An isoleucine on a strand of the target, a WYL domain-containing protein from Acidobacteriota, sits at the centre of this site. A 93-residue minibinder pairs its third strand with that target strand and lays its second helix alongside.

Target: MENFRQFEAGPDPFGRTWKVYFKWLQTAISLRHSDTVDVKFELRDDGTRMEKTIAMPHVDLLELSRKAGRPLTDAWCSRLAASHLKHLIETAEDLEKDLVTVSPEDLARYDAQFEEALHSARSH

Starting binder: SRIETFVPFLAPLLEPGGGDEEELDEVITEFKKYLREPFKEASIDTVISDLIEAVKLLGEQDPAYDFTGVQDGDSFVVKNKDGNERLRIDIPQ

A model of the two together, with the target as the first chain:
């Protein structure tokens, strides 16, 4: 996912295609739960608007950044979050949740997809 | 003061992605110690008020930090000039 600021996702299982707009990224610190990087998106479909927040545990982002040799940047985090939101929309997973936490396995998968896309672009 | 103590923790948290992320994790860990300590001796409202004043002090020291701290229930939230959240600290009761 190169353009996290605005993209389309879908069709979802109900046949809808959503326009997705990046709202913000924040650091969320919790004295009870994991610290996360949270990214909020607005979703629009023909007069319907809703918001989703994608939470990524800070420790998992650090581990992936270190293993993959990627700088932990706002843009990289936002691309990971956008990839997960696209998956959620297309599968209707966690449809009822306003905040969704991404697994470390999913983070790694999305990052590997970015690397594959870059490699393919260079070969062409 | 407590307010002045909070400022060096808030500064790196409001500049995400600009440095060594292991250093940021150390900042968060150390900051939590100070956040937990006041709850034994001060109300949540008092701690959040000190955090709000610390954001104000940070912006007075460096105008690049154009943020506003607010209380949202038991959470401290920092917003930029456009009203977008940049930092949220959930403080347990």
């Amino acid at each position: 996912m190169e353009n996290f600021r605005q993209f389309e996702a879908g069709p979802d299982p109900f046949g809808r295609t959503w326009k997705v707009y990046f709202k913000w990224l924040q650091t969320a610190i919790s004295l009870r739960h994991s610290d996360t990087v949270d990214v909020k998106f607005e979703l629009r479909d023909d007069g319907t608007r809703m918001e989703k927040t994608i939470a990524m545990p800070h420790v998992d982002l650090l581990e992936l950044s270190r293993k993959a040799g990627r700088p932990l940047t706002d843009a990289w985090c936002s691309r990971l979050a956008a990839s997960h939101l696209k998956h959620l929309i297309e599968t209707a997973e966690d449809l009822e949740k306003d905040l969704v936490t991404v697994s470390p396995e999913d983070l790694a998968r999305y990052d590997a997809q970015f690397e594959e896309a870059l490699h393919s672009a260079r070969s062409h | 003061s407590r307010i002045e103590t909070f400022v060096p923790f808030l500064a790196p948290l409001l500049e995400p992605g600009g440095g060594d992320e292991e250093e940021l994790d150390e900042v968060i860990t150390e900051f939590k110690k100070y956040l937990r300590e006041p709850f034994k001796e001060a109300s949540i409202d008092t701690v959040i008020s000190d955090l709000i004043e610390a954001v104000k002090l940070l912006g007075e020291q460096d105008p690049a930090y154009d943020f506003t701290g607010v209380q949202d229930g038991d959470s401290f939230v920092v917003k930029n000039k456009d009203g977008n959240e940049r930092l949220r600290i959930d403080i347990p009761q």

All structures and outcomes here are computed, and none is measured. Each variant edits the incumbent, the best binder so far.

Q: Binder Asp25 touches target His58 and Leu62, Ile28 meets the target's central Ile29, and Arg86 and Arg88 pair with its strand. What's the verdict on Asp25→Glu, Ile28→Ser, Arg86→Leu and Arg88→Tyr?

A: Unfavorable: much weaker predicted binding. No reliable complex emerges, and no single edit can be blamed.

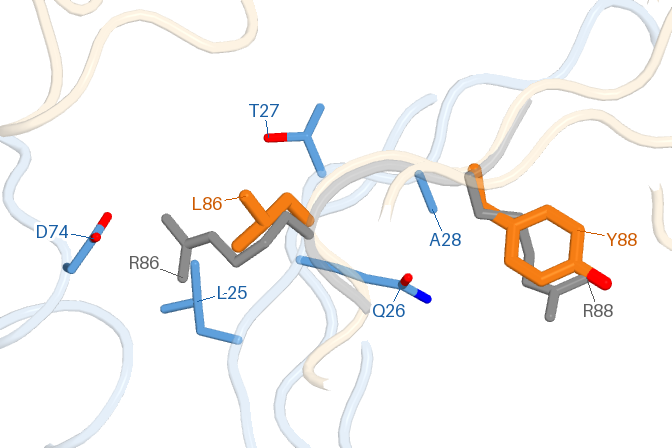
Arg88→Tyr and Arg86→Leu are overlaid near target Gln26 and Thr27, with old side chains gray, new ones orange and target residues blue. The close-ups each come from a single predicted structure, whose polar contacts are dashed; a bond that most other predictions lack is treated as absent in the text.

Q: Binder Leu35 grazes target Leu31, Arg86 pairs with target Thr27, Ile89 touches target Ile29, and Gln93 has no steady partner. Do Leu35→Ala, Arg86→Pro, Ile89→Val and Gln93→Phe affect binding at all?

A: Yes, they greatly weaken it in the prediction, leaving no dependable pose. Proline lacks a backbone NH and may disturb strand pairing.

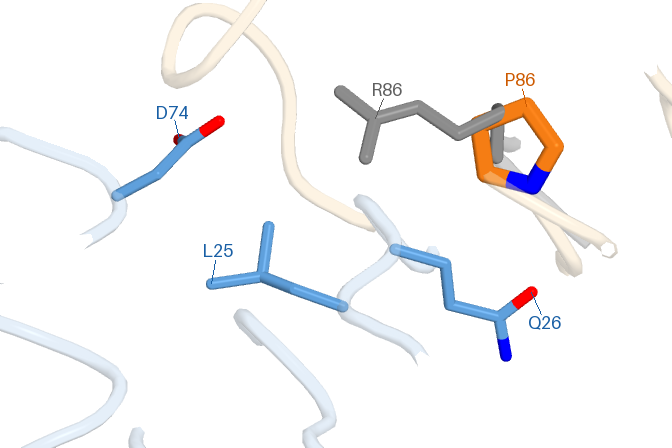
Arg86→Pro is overlaid near target Leu25 and Gln26.

Q: Binder Asp25 touches target His58 and Leu62, Ile28 and Leu87 share target Ile29, and Gln93 is free. Should Asp25→Phe, Ile28→Trp, Leu87→His and Gln93→Asp go forward?

A: No; they seem to undermine modelled binding severely. Docking becomes uncertain, perhaps through crowding or lost hydrophobic contact.

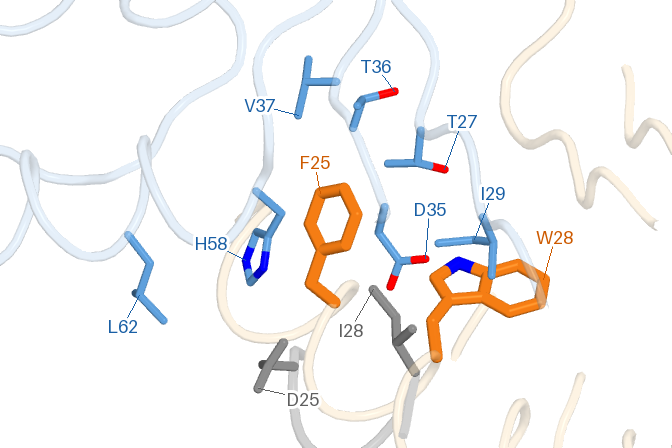
Asp25→Phe and Ile28→Trp appear with target Ile29, His58 and Leu62.

Q: Binder Glu22 brushes target Leu62 and Arg66, Leu35 grazes target Leu31, and Arg86 and Arg88 make strand bonds. What happens to affinity with Glu22→Asp, Leu35→Asp, Arg86→Met and Arg88→Val?

A: Predicted affinity falls steeply. Without a credible complex, contacts cannot say why.

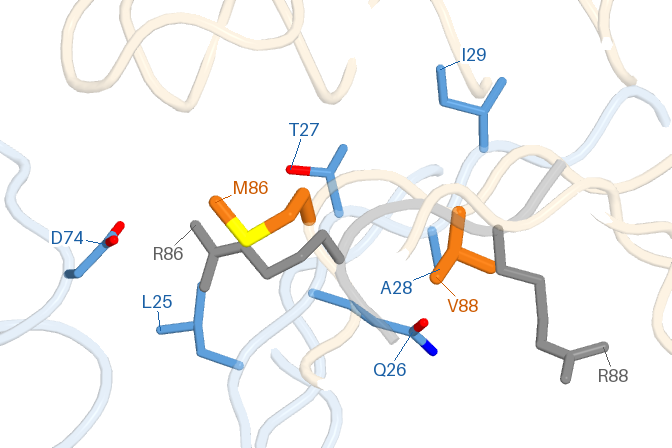
Arg88→Val and Arg86→Met are overlaid near target Gln26 and Ala28.

Q: Binder Glu21 hydrogen-bonds to target His58, Ile28 touches target Ile29, Lys32 salt-bridges target Asp35, and Arg86 pairs with target Thr27. Do Glu21→Lys, Ile28→Ala, Lys32→Ala and Arg86→Lys improve complementarity?

A: No, computed binding worsens greatly, with no settled placement. The alanines may sacrifice both packing and the salt bridge.

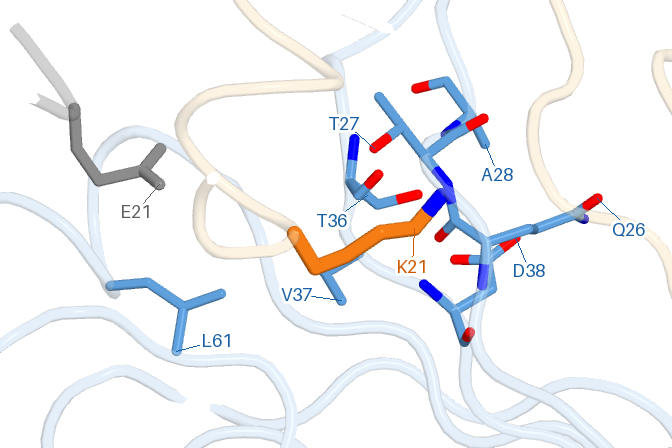
Glu21→Lys is overlaid near target Thr27 and Val37.

Q: Binder Leu35 only grazes target Leu31. With Leu35→Glu alone, would the complex be more or less stable?

A: Far less stable, by prediction, and no pose is trustworthy. This position probably needs hydrophobic bulk, consistent with the alanine and aspartate variants.

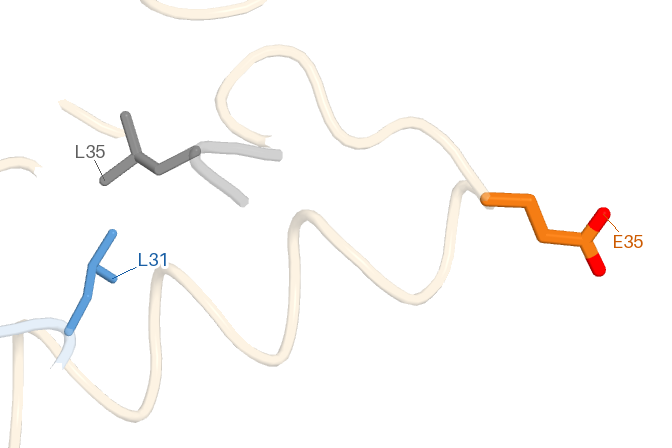
Leu35→Glu is overlaid beside target Leu31.

Q: Binder Ile89 rests against target Ile29. What's the verdict on Ile89→Tyr?

A: Unfavorable: much weaker expected binding, with no clear docking. The space may suit isoleucine's shape too closely to admit a ring.

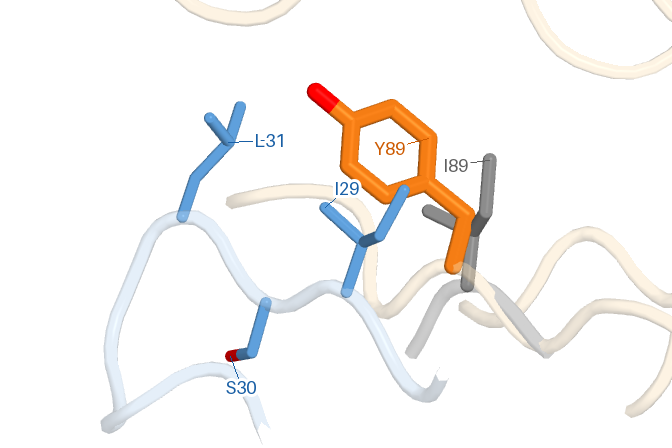
Ile89→Tyr appears with target Ile29, Ser30 and Leu31.

Q: Binder Arg36 lies against target Leu31 and hydrogen-bonds to its backbone. Does Arg36→Pro do anything to binding?

A: Yes, it weakens predicted binding. Proline keeps neither contact and may distort the helix. Binder Leu35 settles onto target Leu31, but Glu21 loses its bond to target His58.

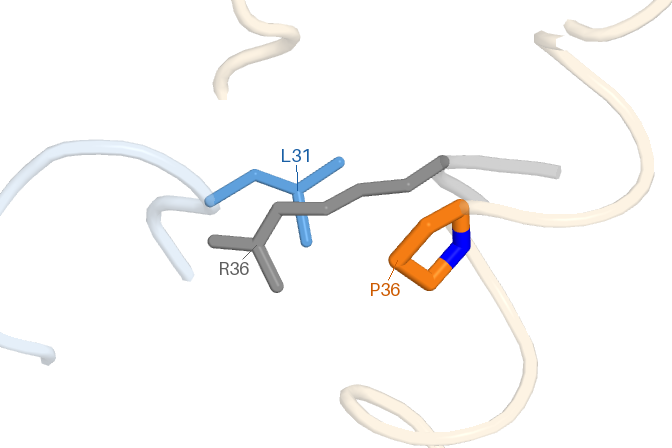
Arg36→Pro appears beside target Leu31.

Q: The binder's terminal Gln93 makes no lasting target contact. Should Gln93→Phe go into affinity maturation?

A: No; modelled binding suffers badly, and the pose becomes unreliable. The contacts do not explain this.

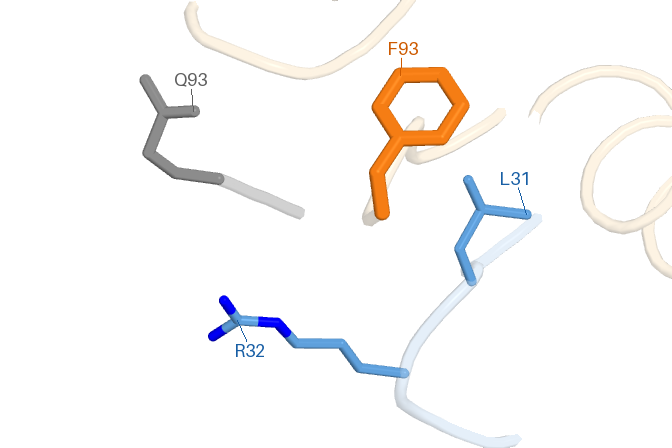
Gln93→Phe is overlaid near target Leu31 and Arg32.

Q: Binder Arg88 shares backbone hydrogen bonds with target Thr27 and Ile29. What happens to affinity with Arg88→Asn?

A: Computed affinity falls sharply, and no convincing complex forms. Asparagine's low strand preference may loosen the pairing, although strand-friendly tyrosine and valine also fare poorly amid other edits.

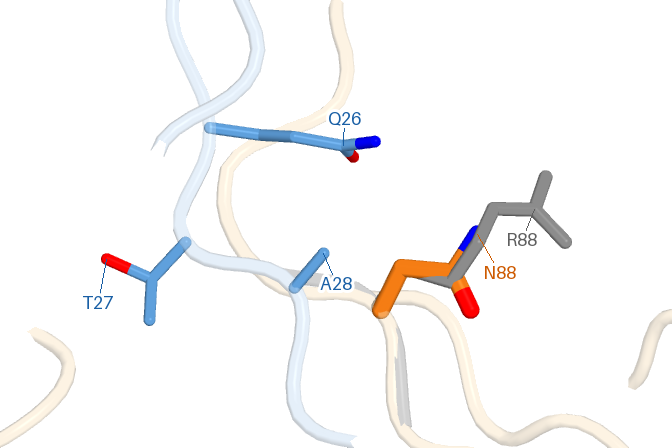
Arg88→Asn is overlaid near target Gln26, Thr27 and Ala28.

Q: Binder Asp25 touches target His58 and Leu62, Ile28 meets target Ile29, Phe31 skims it, and Arg86 pairs with target Thr27. Do Asp25→Arg, Ile28→Leu, Phe31→Tyr and Arg86→Tyr improve the fit?

A: No, predicted binding is far worse. The binder cannot be placed reliably, so the cause stays open.

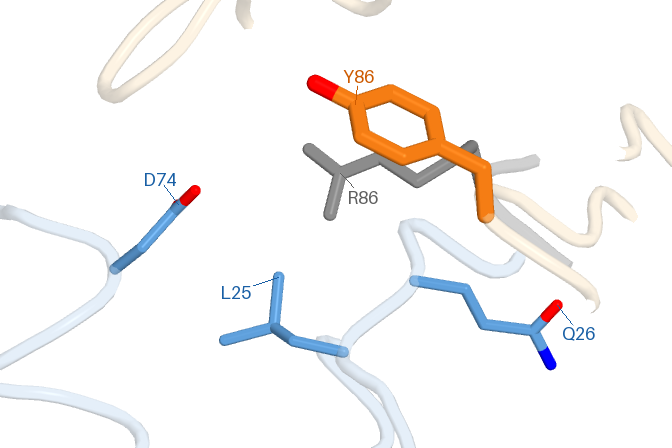
Arg86→Tyr is overlaid near target Leu25, Gln26 and Asp74.

Q: Glu85, in the loop before the binder's third strand, leans on target Trp24. Would Glu85→Asn make the complex more or less stable?

A: Far more stable, as modelled, and this variant replaces the start as incumbent. Asn85 keeps that contact while touching and hydrogen-bonding to target Gln26. Binder Arg88 gains packing against target Gln26 and Ala28, and Leu35 against target Leu31. The shorter, neutral amide plausibly helps seat the whole strand.

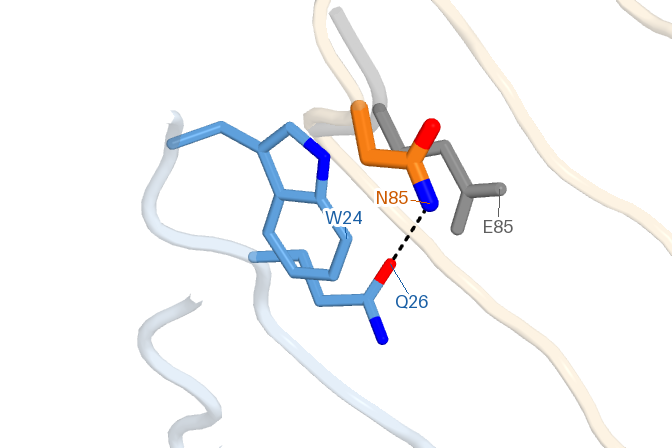
Glu85→Asn appears with target Trp24 and Gln26.

Q: Binder Glu21 now touches target Leu72 and sits near the like-charged target Asp74. What's the verdict on Glu21→Tyr?

A: Indifferent: no real change in predicted binding, so the incumbent stays. Tyrosine contacts target Val37, Leu72, Thr73 and Asp74, hydrogen-bonds to Asp74, and bonds through its backbone to target His58 and Leu72. More contacts need not mean a better design.

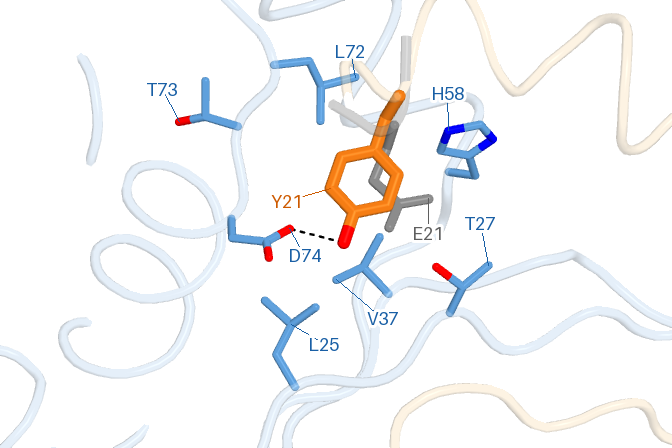
Glu21→Tyr appears with target Val37, His58, Leu72 and Asp74.

Q: Binder Ile28 presses on target Ile29. Does Ile28→Tyr change binding at all?

A: Yes, it greatly weakens computed binding. The ring also reaches target Thr27, Asp35 and His58, and binder Glu22 gains a salt bridge to target Arg66. However, binder Ile89 loses target Ile29, suggesting that bulk here pries the central packing apart.

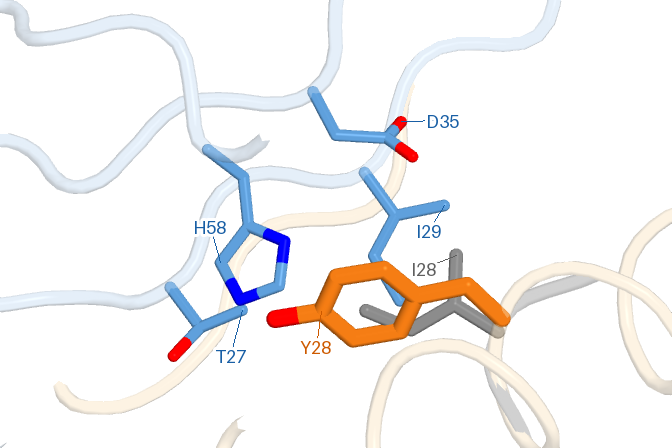
Ile28→Tyr appears with target Thr27, Ile29, Asp35 and His58.

Q: Pro92, in the binder's tail, rests on target Arg32. Should Pro92→Arg go forward?

A: Yes; it seems to boost predicted binding and joins Asn85 in the incumbent. The new arginine still touches target Arg32, despite their like charges. The benefit may arise elsewhere: binder Glu22 now salt-bridges target Arg66, and Gln93 reaches target Leu31.

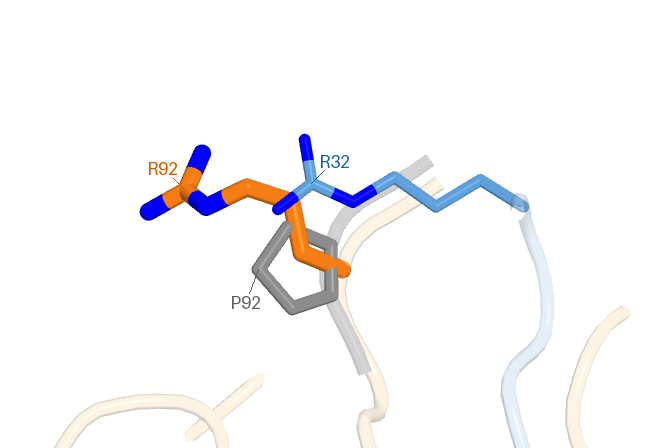
Pro92→Arg appears beside target Arg32.

Q: Binder Gly19 and Ile91 skim target Leu72 and Leu31 respectively, Glu21 contacts target His58 and Leu72, and Asp25 touches target His58 and Leu62. What happens to affinity with Gly19→Thr, Glu21→Tyr, Asp25→Tyr and Ile91→Leu?

A: Expected affinity rises, and all four edits enter the incumbent. Binder Tyr21 again spans target Val37 and Leu72 through Asp74, Tyr25 adds target Val59, and Thr19 and Leu91 remain peripheral. Binder Lys32 gains packing against target Asp35, while Arg88 leaves target Ala28. Broader aromatic coverage may help, but Tyr21 alone is neutral in the earlier variant, and no edit earns sole credit.

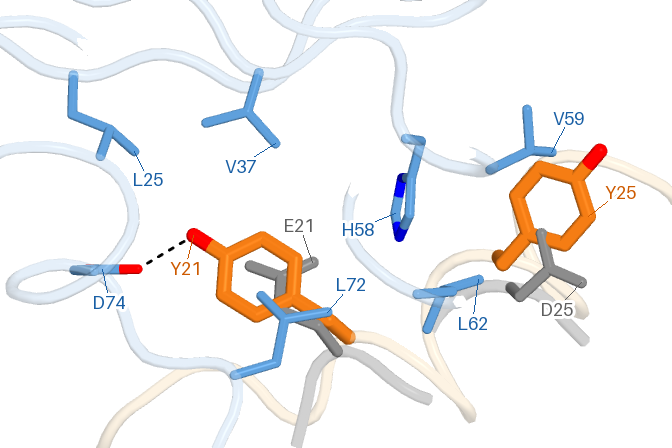
Glu21→Tyr and Asp25→Tyr appear with target Val37, His58, Val59 and Asp74.

Q: Binder Leu24 touches target His58, Lys32 bonds to target Ser30 and Asp35, Arg36 holds target Leu31, and Arg88 pairs with target Thr27 and Ile29. Do Leu24→Phe, Lys32→Arg, Arg36→Lys and Arg88→Pro improve complementarity?

A: No, modelled binding worsens drastically, leaving no reliable pose. Proline cannot donate a backbone hydrogen bond and may break the pairing, though the other edits could contribute.

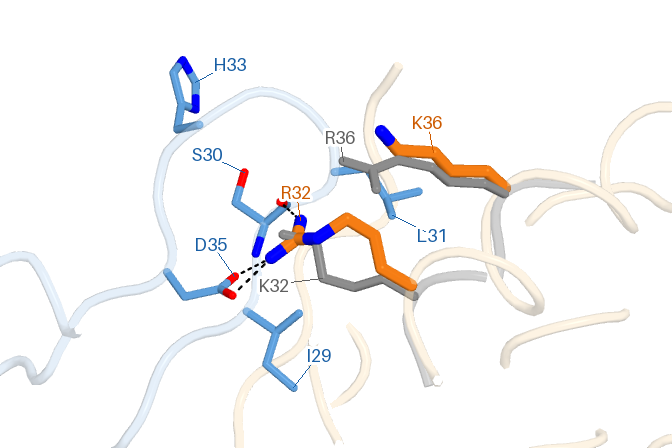
Binder edits Lys32→Arg and Arg36→Lys appear with target Ser30, Leu31 and Asp35.

The best design carries Gly19→Thr, Glu21→Tyr, Asp25→Tyr, Glu85→Asn, Ile91→Leu and Pro92→Arg. It ranks far above the start, and its interface is confidently predicted.

Final binder: SRIETFVPFLAPLLEPGGTDYEELYEVITEFKKYLREPFKEASIDTVISDLIEAVKLLGEQDPAYDFTGVQDGDSFVVKNKDGNNRLRIDLRQ

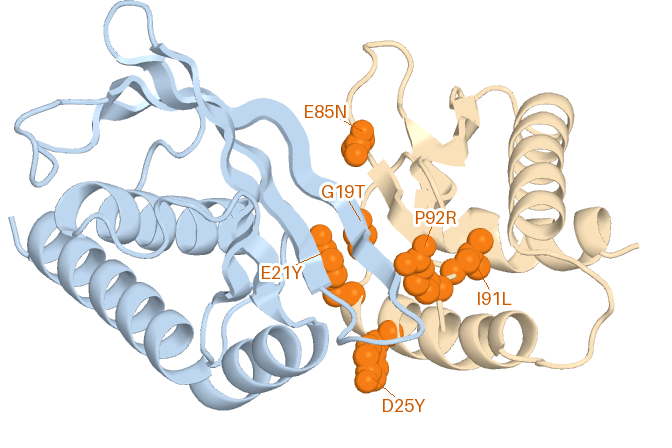
The final complex shows the target in pale blue and the binder in pale orange, with side chains that differ from the start as orange spheres.

What does this target want? The predictions favor a binder strand whose positions 86, 88 and 90 pair through the backbone with target Thr27, Ile29 and Leu31. Aliphatic binder residues Leu13, Ile28, Leu87 and Ile89 surround target Ile29. Binder Leu35 and Arg36 cover target Leu31, and Lys32 offers a positive charge to target Asp35.

At the edges, the clearest predicted gain comes from a small neutral amide at binder position 85, facing target Trp24 and Gln26. Arginine is favored at binder position 92, while tyrosines at 21 and 25 have support only as part of a group.

The predictions argue against tyrosine at binder positions 28 and 89, an acid at 35, asparagine at 88, phenylalanine at 93, and proline at 36 or, probably, within the pairing strand.